# Shaping a helical minibinder against ribosomal protein bS16

One lysine stood out at the chosen site on small ribosomal subunit protein bS16 from Gammaproteobacteria. It projected from a helix into a cluster of acidic and hydrophobic side chains on the starting design, a 93-residue minibinder. All structures and effects on binding described here were computed, not measured.

Target sequence: MLKIRLSRLGRKKRPFYRVIVTNNLNSRDGKFIEKIGFFDPLKSKKSGIQLNIKRLNHWINFGAKVSKRVSYIIKRNISKDINEK

Starting binder sequence: GEEEEEIEEKIFKKLAKEALDLFREEYKKNEESKSFKEVYKALEKFAKSSNGDIEGFFVLILLKLNENDFPRDFVKKMIKLLDKYEEELLKNQ

Backbone model:
């Protein structure tokens, strides 16, 4: 089952995440198909998220299941940008 | 479990219908906008081919709104629709 999920990096007080596409539930070992972005929760929303939009679109349309954590982060960051424009 | 998945599929179908209807209505008002037509087709294709992936659909809508310069009142309507269904999903947790 293809999934788009967060993979935690960084230290205890300096968390940093990769947005990855993986083929199984055991992505903790860092095994994944593709890195499509990152998320730094300590930075502002725009500078804290970087996503390859084309690859995200591709994998969503290919049937990859978006995790609730990825969906939530995207909703919060993108929705605020849209409303502020 | 299985009951939660049936509820999410029902919510997904309602969201997909309402979102596609909103895009269709706005396209009728603004026939010169290639963007409305292209986004409608992408969302329709996803809705037909997805297996109840409401989170993926939600994200796809947000990406399309961010990539395109849609009228502000339409964007607000769409965001309200997404908020409505996000709340409905949380009630069924």

That lysine, target K75, formed salt bridges with binder E55 and E86 and lay against binder F58 and L62. Further along the site, binder V59 and L63 of helix 3 covered a largely hydrophobic patch that included target L56, I60 and I74. Each round below altered the parent, the best design up to that point. Replacements always refer to the binder.

## 1. F58T

The replacement F58T was predicted to improve binding. The phenylalanine, in helix 3, had rested against target K75, whereas the threonine made no lasting contact. Target K75 exchanged its salt bridge to binder E55 for one to D83. Binder L62 gained contact with target I78 and E55 with target V66, although E55 lost its hydrogen bond to target S71 and N66 left target I82. Removing the ring may have let the neighbouring side chains settle more favourably. This variant became the parent.

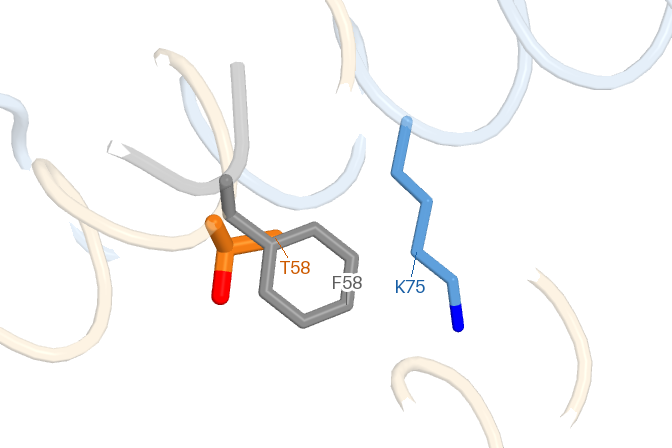
F58T beside target K75, with the old side chain in gray, the new one in orange and the target in blue. Here and below, any dashes link polar atoms that lie close in one sampled model; some don't hold up in repeat predictions, and the text doesn't count them.

## 2. V59A/L90W

Together, V59A and L90W were predicted to impair binding, and the variant could not be placed reliably on the target. V59, in helix 3, had sat among target I60, S71 and I74, while L90, in helix 4, had no regular partner. Alanine would fill less of that hollow, a plausible cause, but the bulky tryptophan could also have contributed.

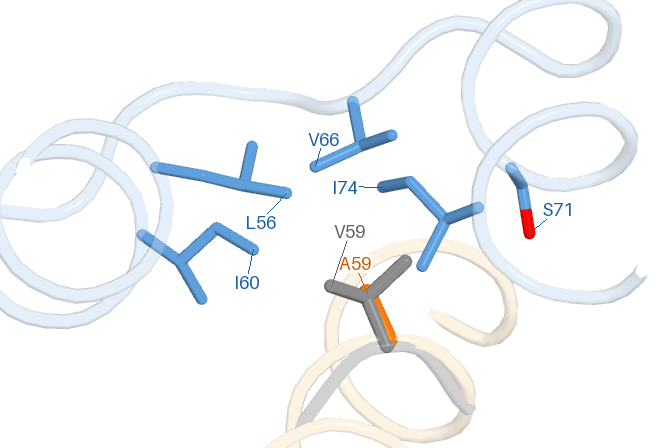
V59A among target L56, I60, V66, S71 and I74.

## 3. E55Y

A large boost in binding was predicted for E55Y. The glutamate, near the start of helix 3, had lain against target V66, K68 and S71, having lost its salt bridge and hydrogen bond in round 1. Tyrosine retained these neighbours and added target S67. Binder D53 also gained a hydrogen bond to the backbone of target V66, and binder R72 reached target K85. A broad ring probably covered the valine and the aliphatic stem of K68 better than a carboxylate could. E55Y was carried forward.

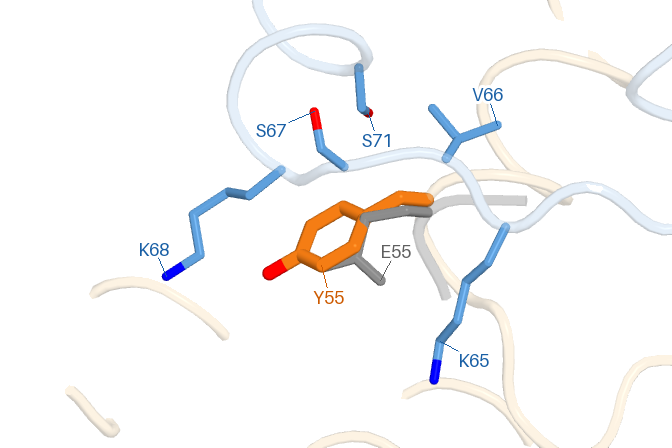
E55Y alongside target K65, V66, S67, K68 and S71.

## 4. D21K

Predicted binding was essentially unchanged by D21K. Neither residue at this helix 1 position engaged the target, so the charge reversal had no direct partner to affect. Binder R72 lost its contact with target K85 at no evident cost, and the parent was retained.

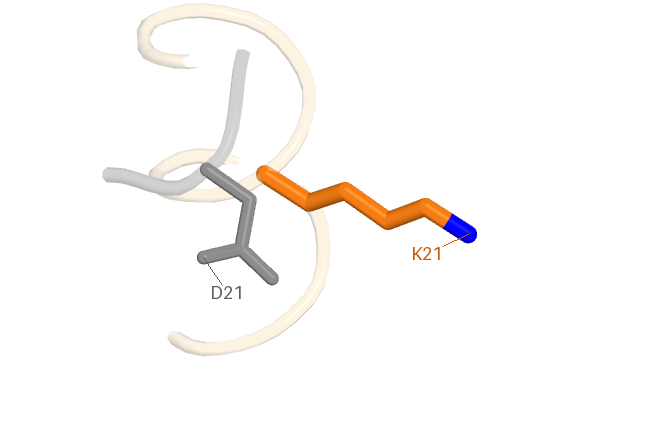
D21K, with no target residue near enough to be shown.

## 5. N66M

N66M likewise left predicted binding about where it was. Asparagine and methionine, in helix 3, both leaned on target I78, and the more hydrophobic side chain found no additional partner. A salt bridge appeared between binder E4 and target K68 without a net benefit. The replacement was not kept.

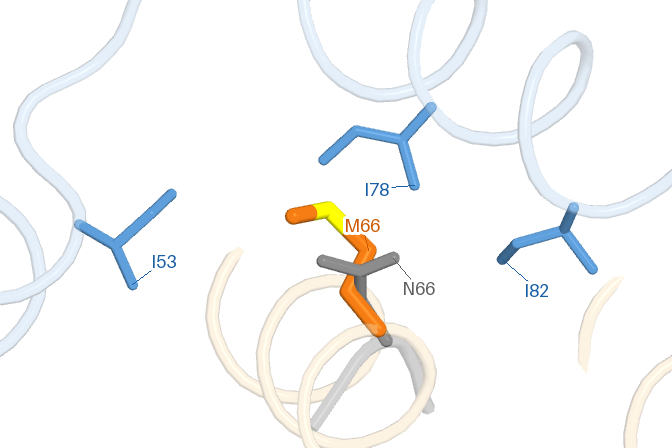
N66M near target I53, I78 and I82.

## 6. E4K

With E4K, the prediction showed no appreciable change in binding. In the parent, this helix 1 glutamate had no persistent target contact, and the lysine made none either. The salt bridge seen in round 5 therefore seemed dispensable, as did the contact of binder R72 with target K85, which lapsed again. The parent stood.

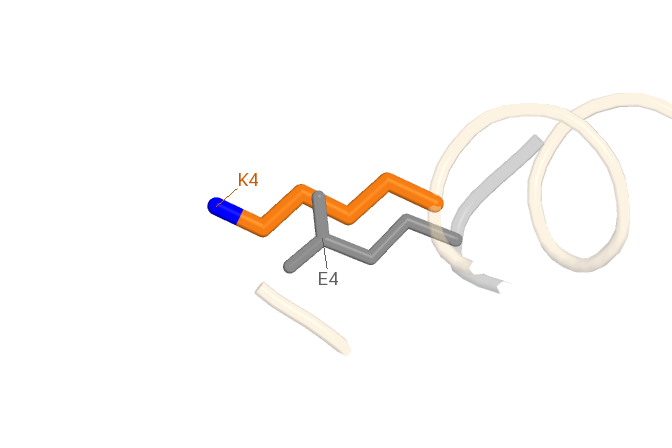
E4K, with no target residue within drawing range.

## 7. L63R/R72Y

The pair L63R/R72Y was predicted to diminish binding severely, leaving no trustworthy arrangement of the complex. L63 had nestled against target I53, L56 and N57. R72, in helix 4, had touched target K85 and hydrogen-bonded to the backbone of target N83. Forcing a charged arginine into the mostly nonpolar leucine site was a likely liability, though its effect could not be separated from that of the tyrosine. Both were discarded.

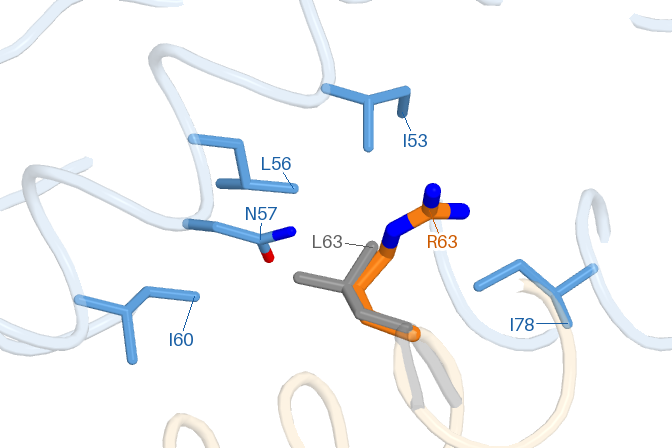
L63R facing target I53, L56, N57, I60 and I78.

## 8. V59K/L63Q

Binding was predicted to be greatly impaired by V59K/L63Q, and again no dependable complex emerged. These positions, one turn apart on helix 3, had together covered target I53, L56, I60 and I74. Lysine and glutamine would have to shed water there with few polar partners in return. The result suggested that this face needed to stay hydrophobic, without showing which replacement cost more.

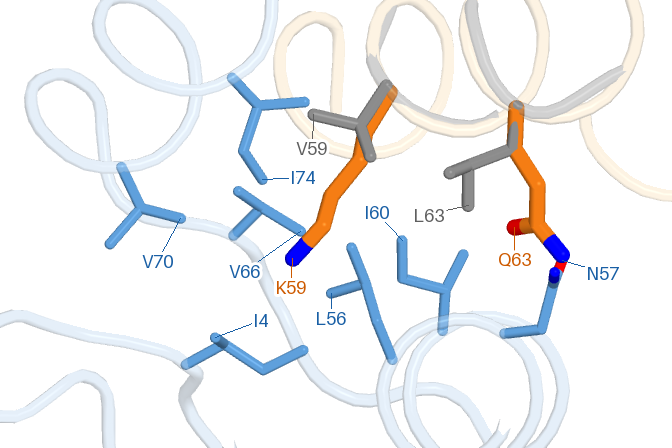
V59K/L63Q laid onto the parent's pose, near target I4, L56, N57, I60, V66, V70 and I74.

## 9. D53N/G56A

D53N/G56A was predicted to boost binding. In the loop before helix 3, asparagine preserved both the aspartate's contact with target K65 and its hydrogen bond to the backbone of target V66. Within the helix, G56 had only grazed target I60 and V66, whereas alanine rested against target K65 and V66. Binder N51 also met target G63, and binder G52 formed a backbone-to-backbone hydrogen bond with it.

The added methyl group may have filled a gap and steadied the helix, while the neutral amide may have suited the neighbouring backbone. Neither replacement was tested alone, and both entered the new parent.

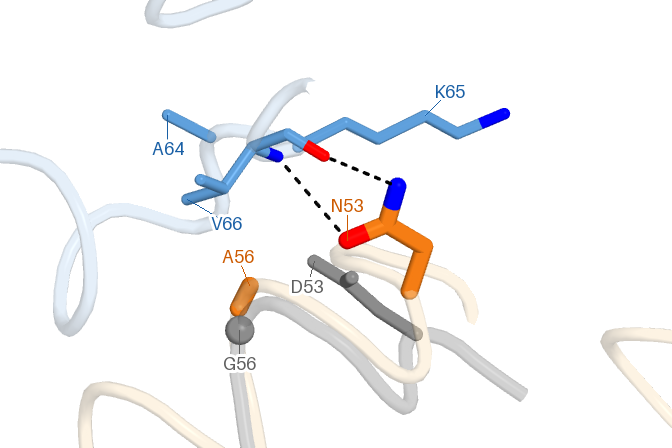
D53N/G56A against target A64, K65 and V66.

## 10. S35G/K76R

No clear shift in binding was predicted for S35G/K76R. Position 35 in helix 2 and position 76 in helix 4 made no sustained target contact before or after, consistent with the neutral outcome. The parent remained in place.

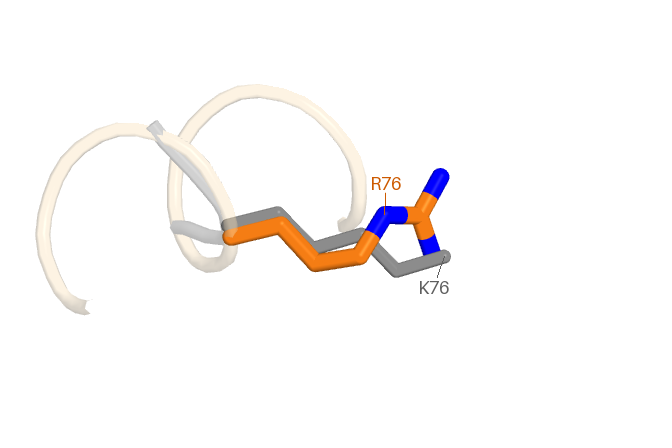
K76R, with no target residue close enough to appear.

## 11. L82F

L82F was predicted to impair binding. The leucine in helix 4 had only brushed target K75, and the phenylalanine made no steady contact. The binder shifted on the target, losing the hydrogen bond from G52 to target G63 and the contact of L63 with target N57. Because these losses lay far from the replacement, the effect was probably indirect, perhaps transmitted through the packing of the binder's helices. The leucine stayed.

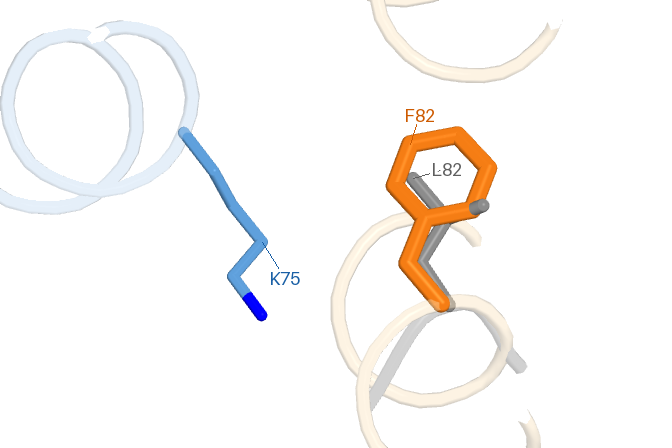
L82F near target K75.

## 12. A16V/S50P

Weaker binding was predicted for A16V/S50P. Neither position, in helix 1 and in the loop before helix 3 respectively, engaged the target in either form, yet binder L60 lost contact with target I60. Proline might have constrained the loop, or valine crowded the fold, but the contacts did not establish a cause. The pair was rejected.

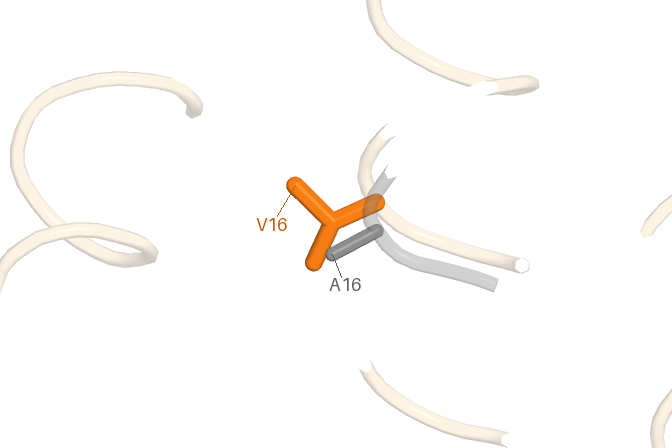
A16V, with no target residue in range.

## 13. I79L

The replacement I79L made little difference to predicted binding. Isoleucine, in helix 4, had pressed against target I82, while leucine only skimmed target S79, I82 and N83. Binder V75 also left target I82, but binder L65 took up contact with it, and binder L90 reached target Y72. These exchanges apparently balanced out, and the parent was unchanged.

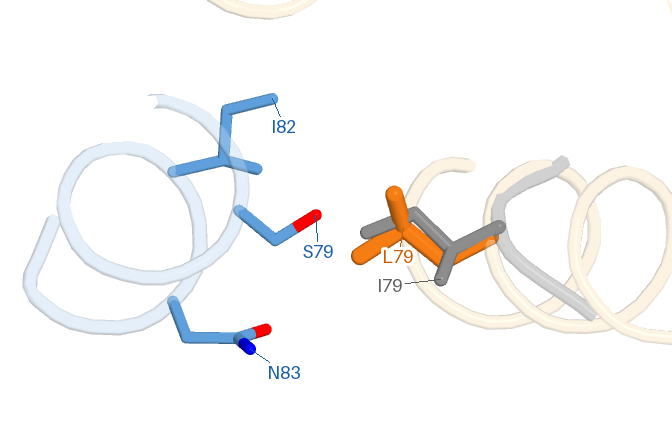
I79L next to target S79, I82 and N83.

## 14. L62P

Introducing L62P was predicted to diminish binding. Leucine had spanned target K75 and I78, but proline reached only I78. Binder V59 lost target L56, and a new contact between binder L82 and target K75 did not compensate. Proline lacks the amide hydrogen needed within a helix, so it probably distorted helix 3 as well as covering less surface. It was not adopted.

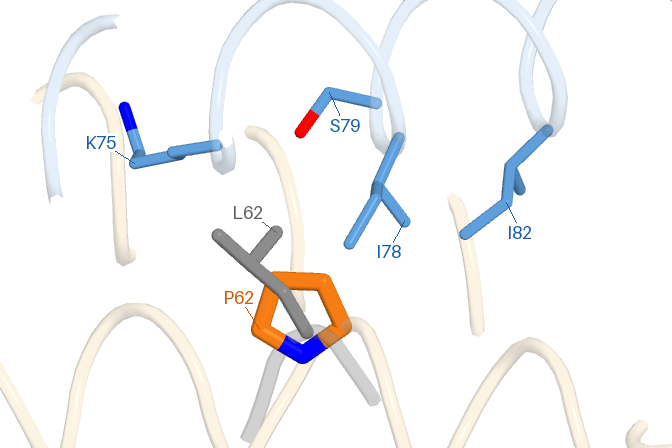
L62P opposite target K75, I78, S79 and I82.

## 15. L63M

The conservative replacement L63M was predicted to impair binding. Methionine kept the leucine's contacts with target I53 and L56 but lost N57. Binder L60 also parted from target I60, although L62 gained target I74. Hydrophobicity alone thus seemed insufficient here, and branched leucine probably fitted better than a flexible, unbranched chain. The parent kept L63.

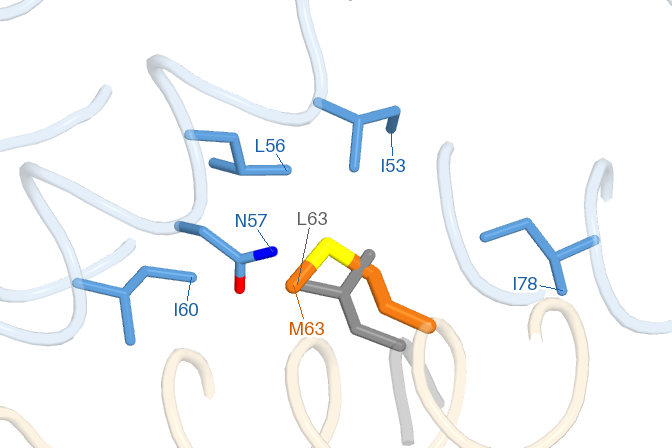
L63M among target I53, L56, N57, I60 and I78.

## 16. F46L

Predicted binding held roughly steady with F46L. The phenylalanine in helix 2 had lain against target I60, which the smaller leucine only just reached. Binder R72 meanwhile gained a hydrogen bond to the backbone of target I82. The ring appeared inessential, but leucine offered no advantage and was not kept.

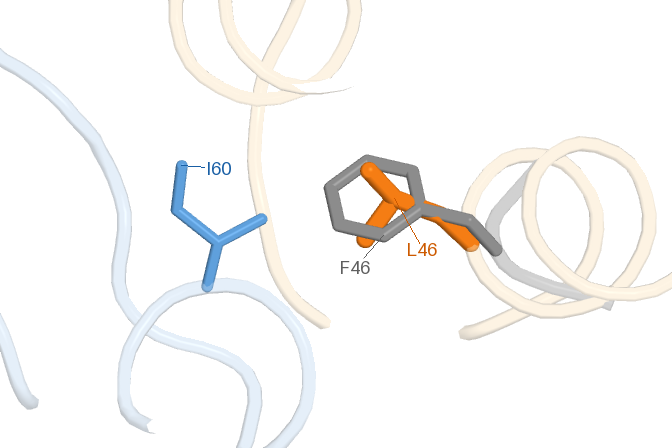
F46L beside target I60.

## 17. L82K

L82K was predicted to diminish binding. Like leucine, lysine made only glancing contact with target K75, but binder V59 lost target L56 and binder V75 lost target I82. Repulsion from target K75 was possible, but would not explain the setback with phenylalanine in round 11. A role for leucine in supporting the binder's own helical packing would fit both results. The parent was retained.

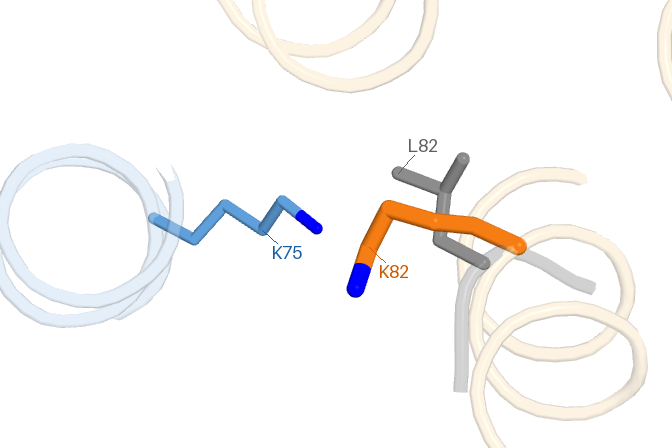
L82K close to target K75.

## The final design and what the target wants

The best design was the parent established in round 9, carrying D53N/E55Y/G56A/F58T. It was predicted to bind far better than the starting design, with a confidently modelled interface.

Final binder sequence: GEEEEEIEEKIFKKLAKEALDLFREEYKKNEESKSFKEVYKALEKFAKSSNGNIYAFTVLILLKLNENDFPRDFVKKMIKLLDKYEEELLKNQ

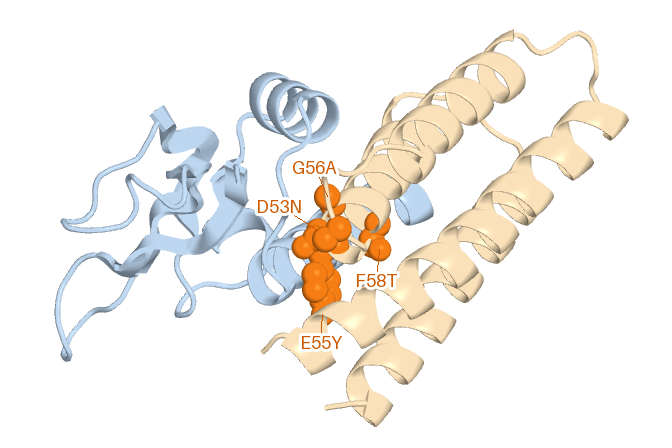
The final complex, with the target in pale blue, the binder in pale orange and the side chains that differ from the start as orange spheres.

The predictions favoured an intact helix 3 presenting aliphatic side chains to the target's helices. Binder V59 lay over target L56, I60 and I74, L62 against target K75 and I78, and L63 against target I53, L56 and N57. Shape mattered at position 63, where even methionine fell short. The evidence for valine at 59 came only from paired replacements.

Along target residues 63 to 68, the predictions favoured tyrosine at binder position 55, the largest single gain, and the combination of N53 and A56 in a close fit held by hydrogen bonds to the target backbone. Around target K75, they preferred threonine to phenylalanine at position 58, with binder D83 and E86 supplying salt bridges that were not themselves tested. Leucine was preferred at binder position 82 despite its slight contact.

The predictions argued against charged or polar side chains on the face formed by positions 59 and 63, proline within helix 3, and phenylalanine or lysine at position 82. The replacements tried at binder positions 4, 21, 35, 46, 66, 76 and 79 were tolerated but brought no predicted gain.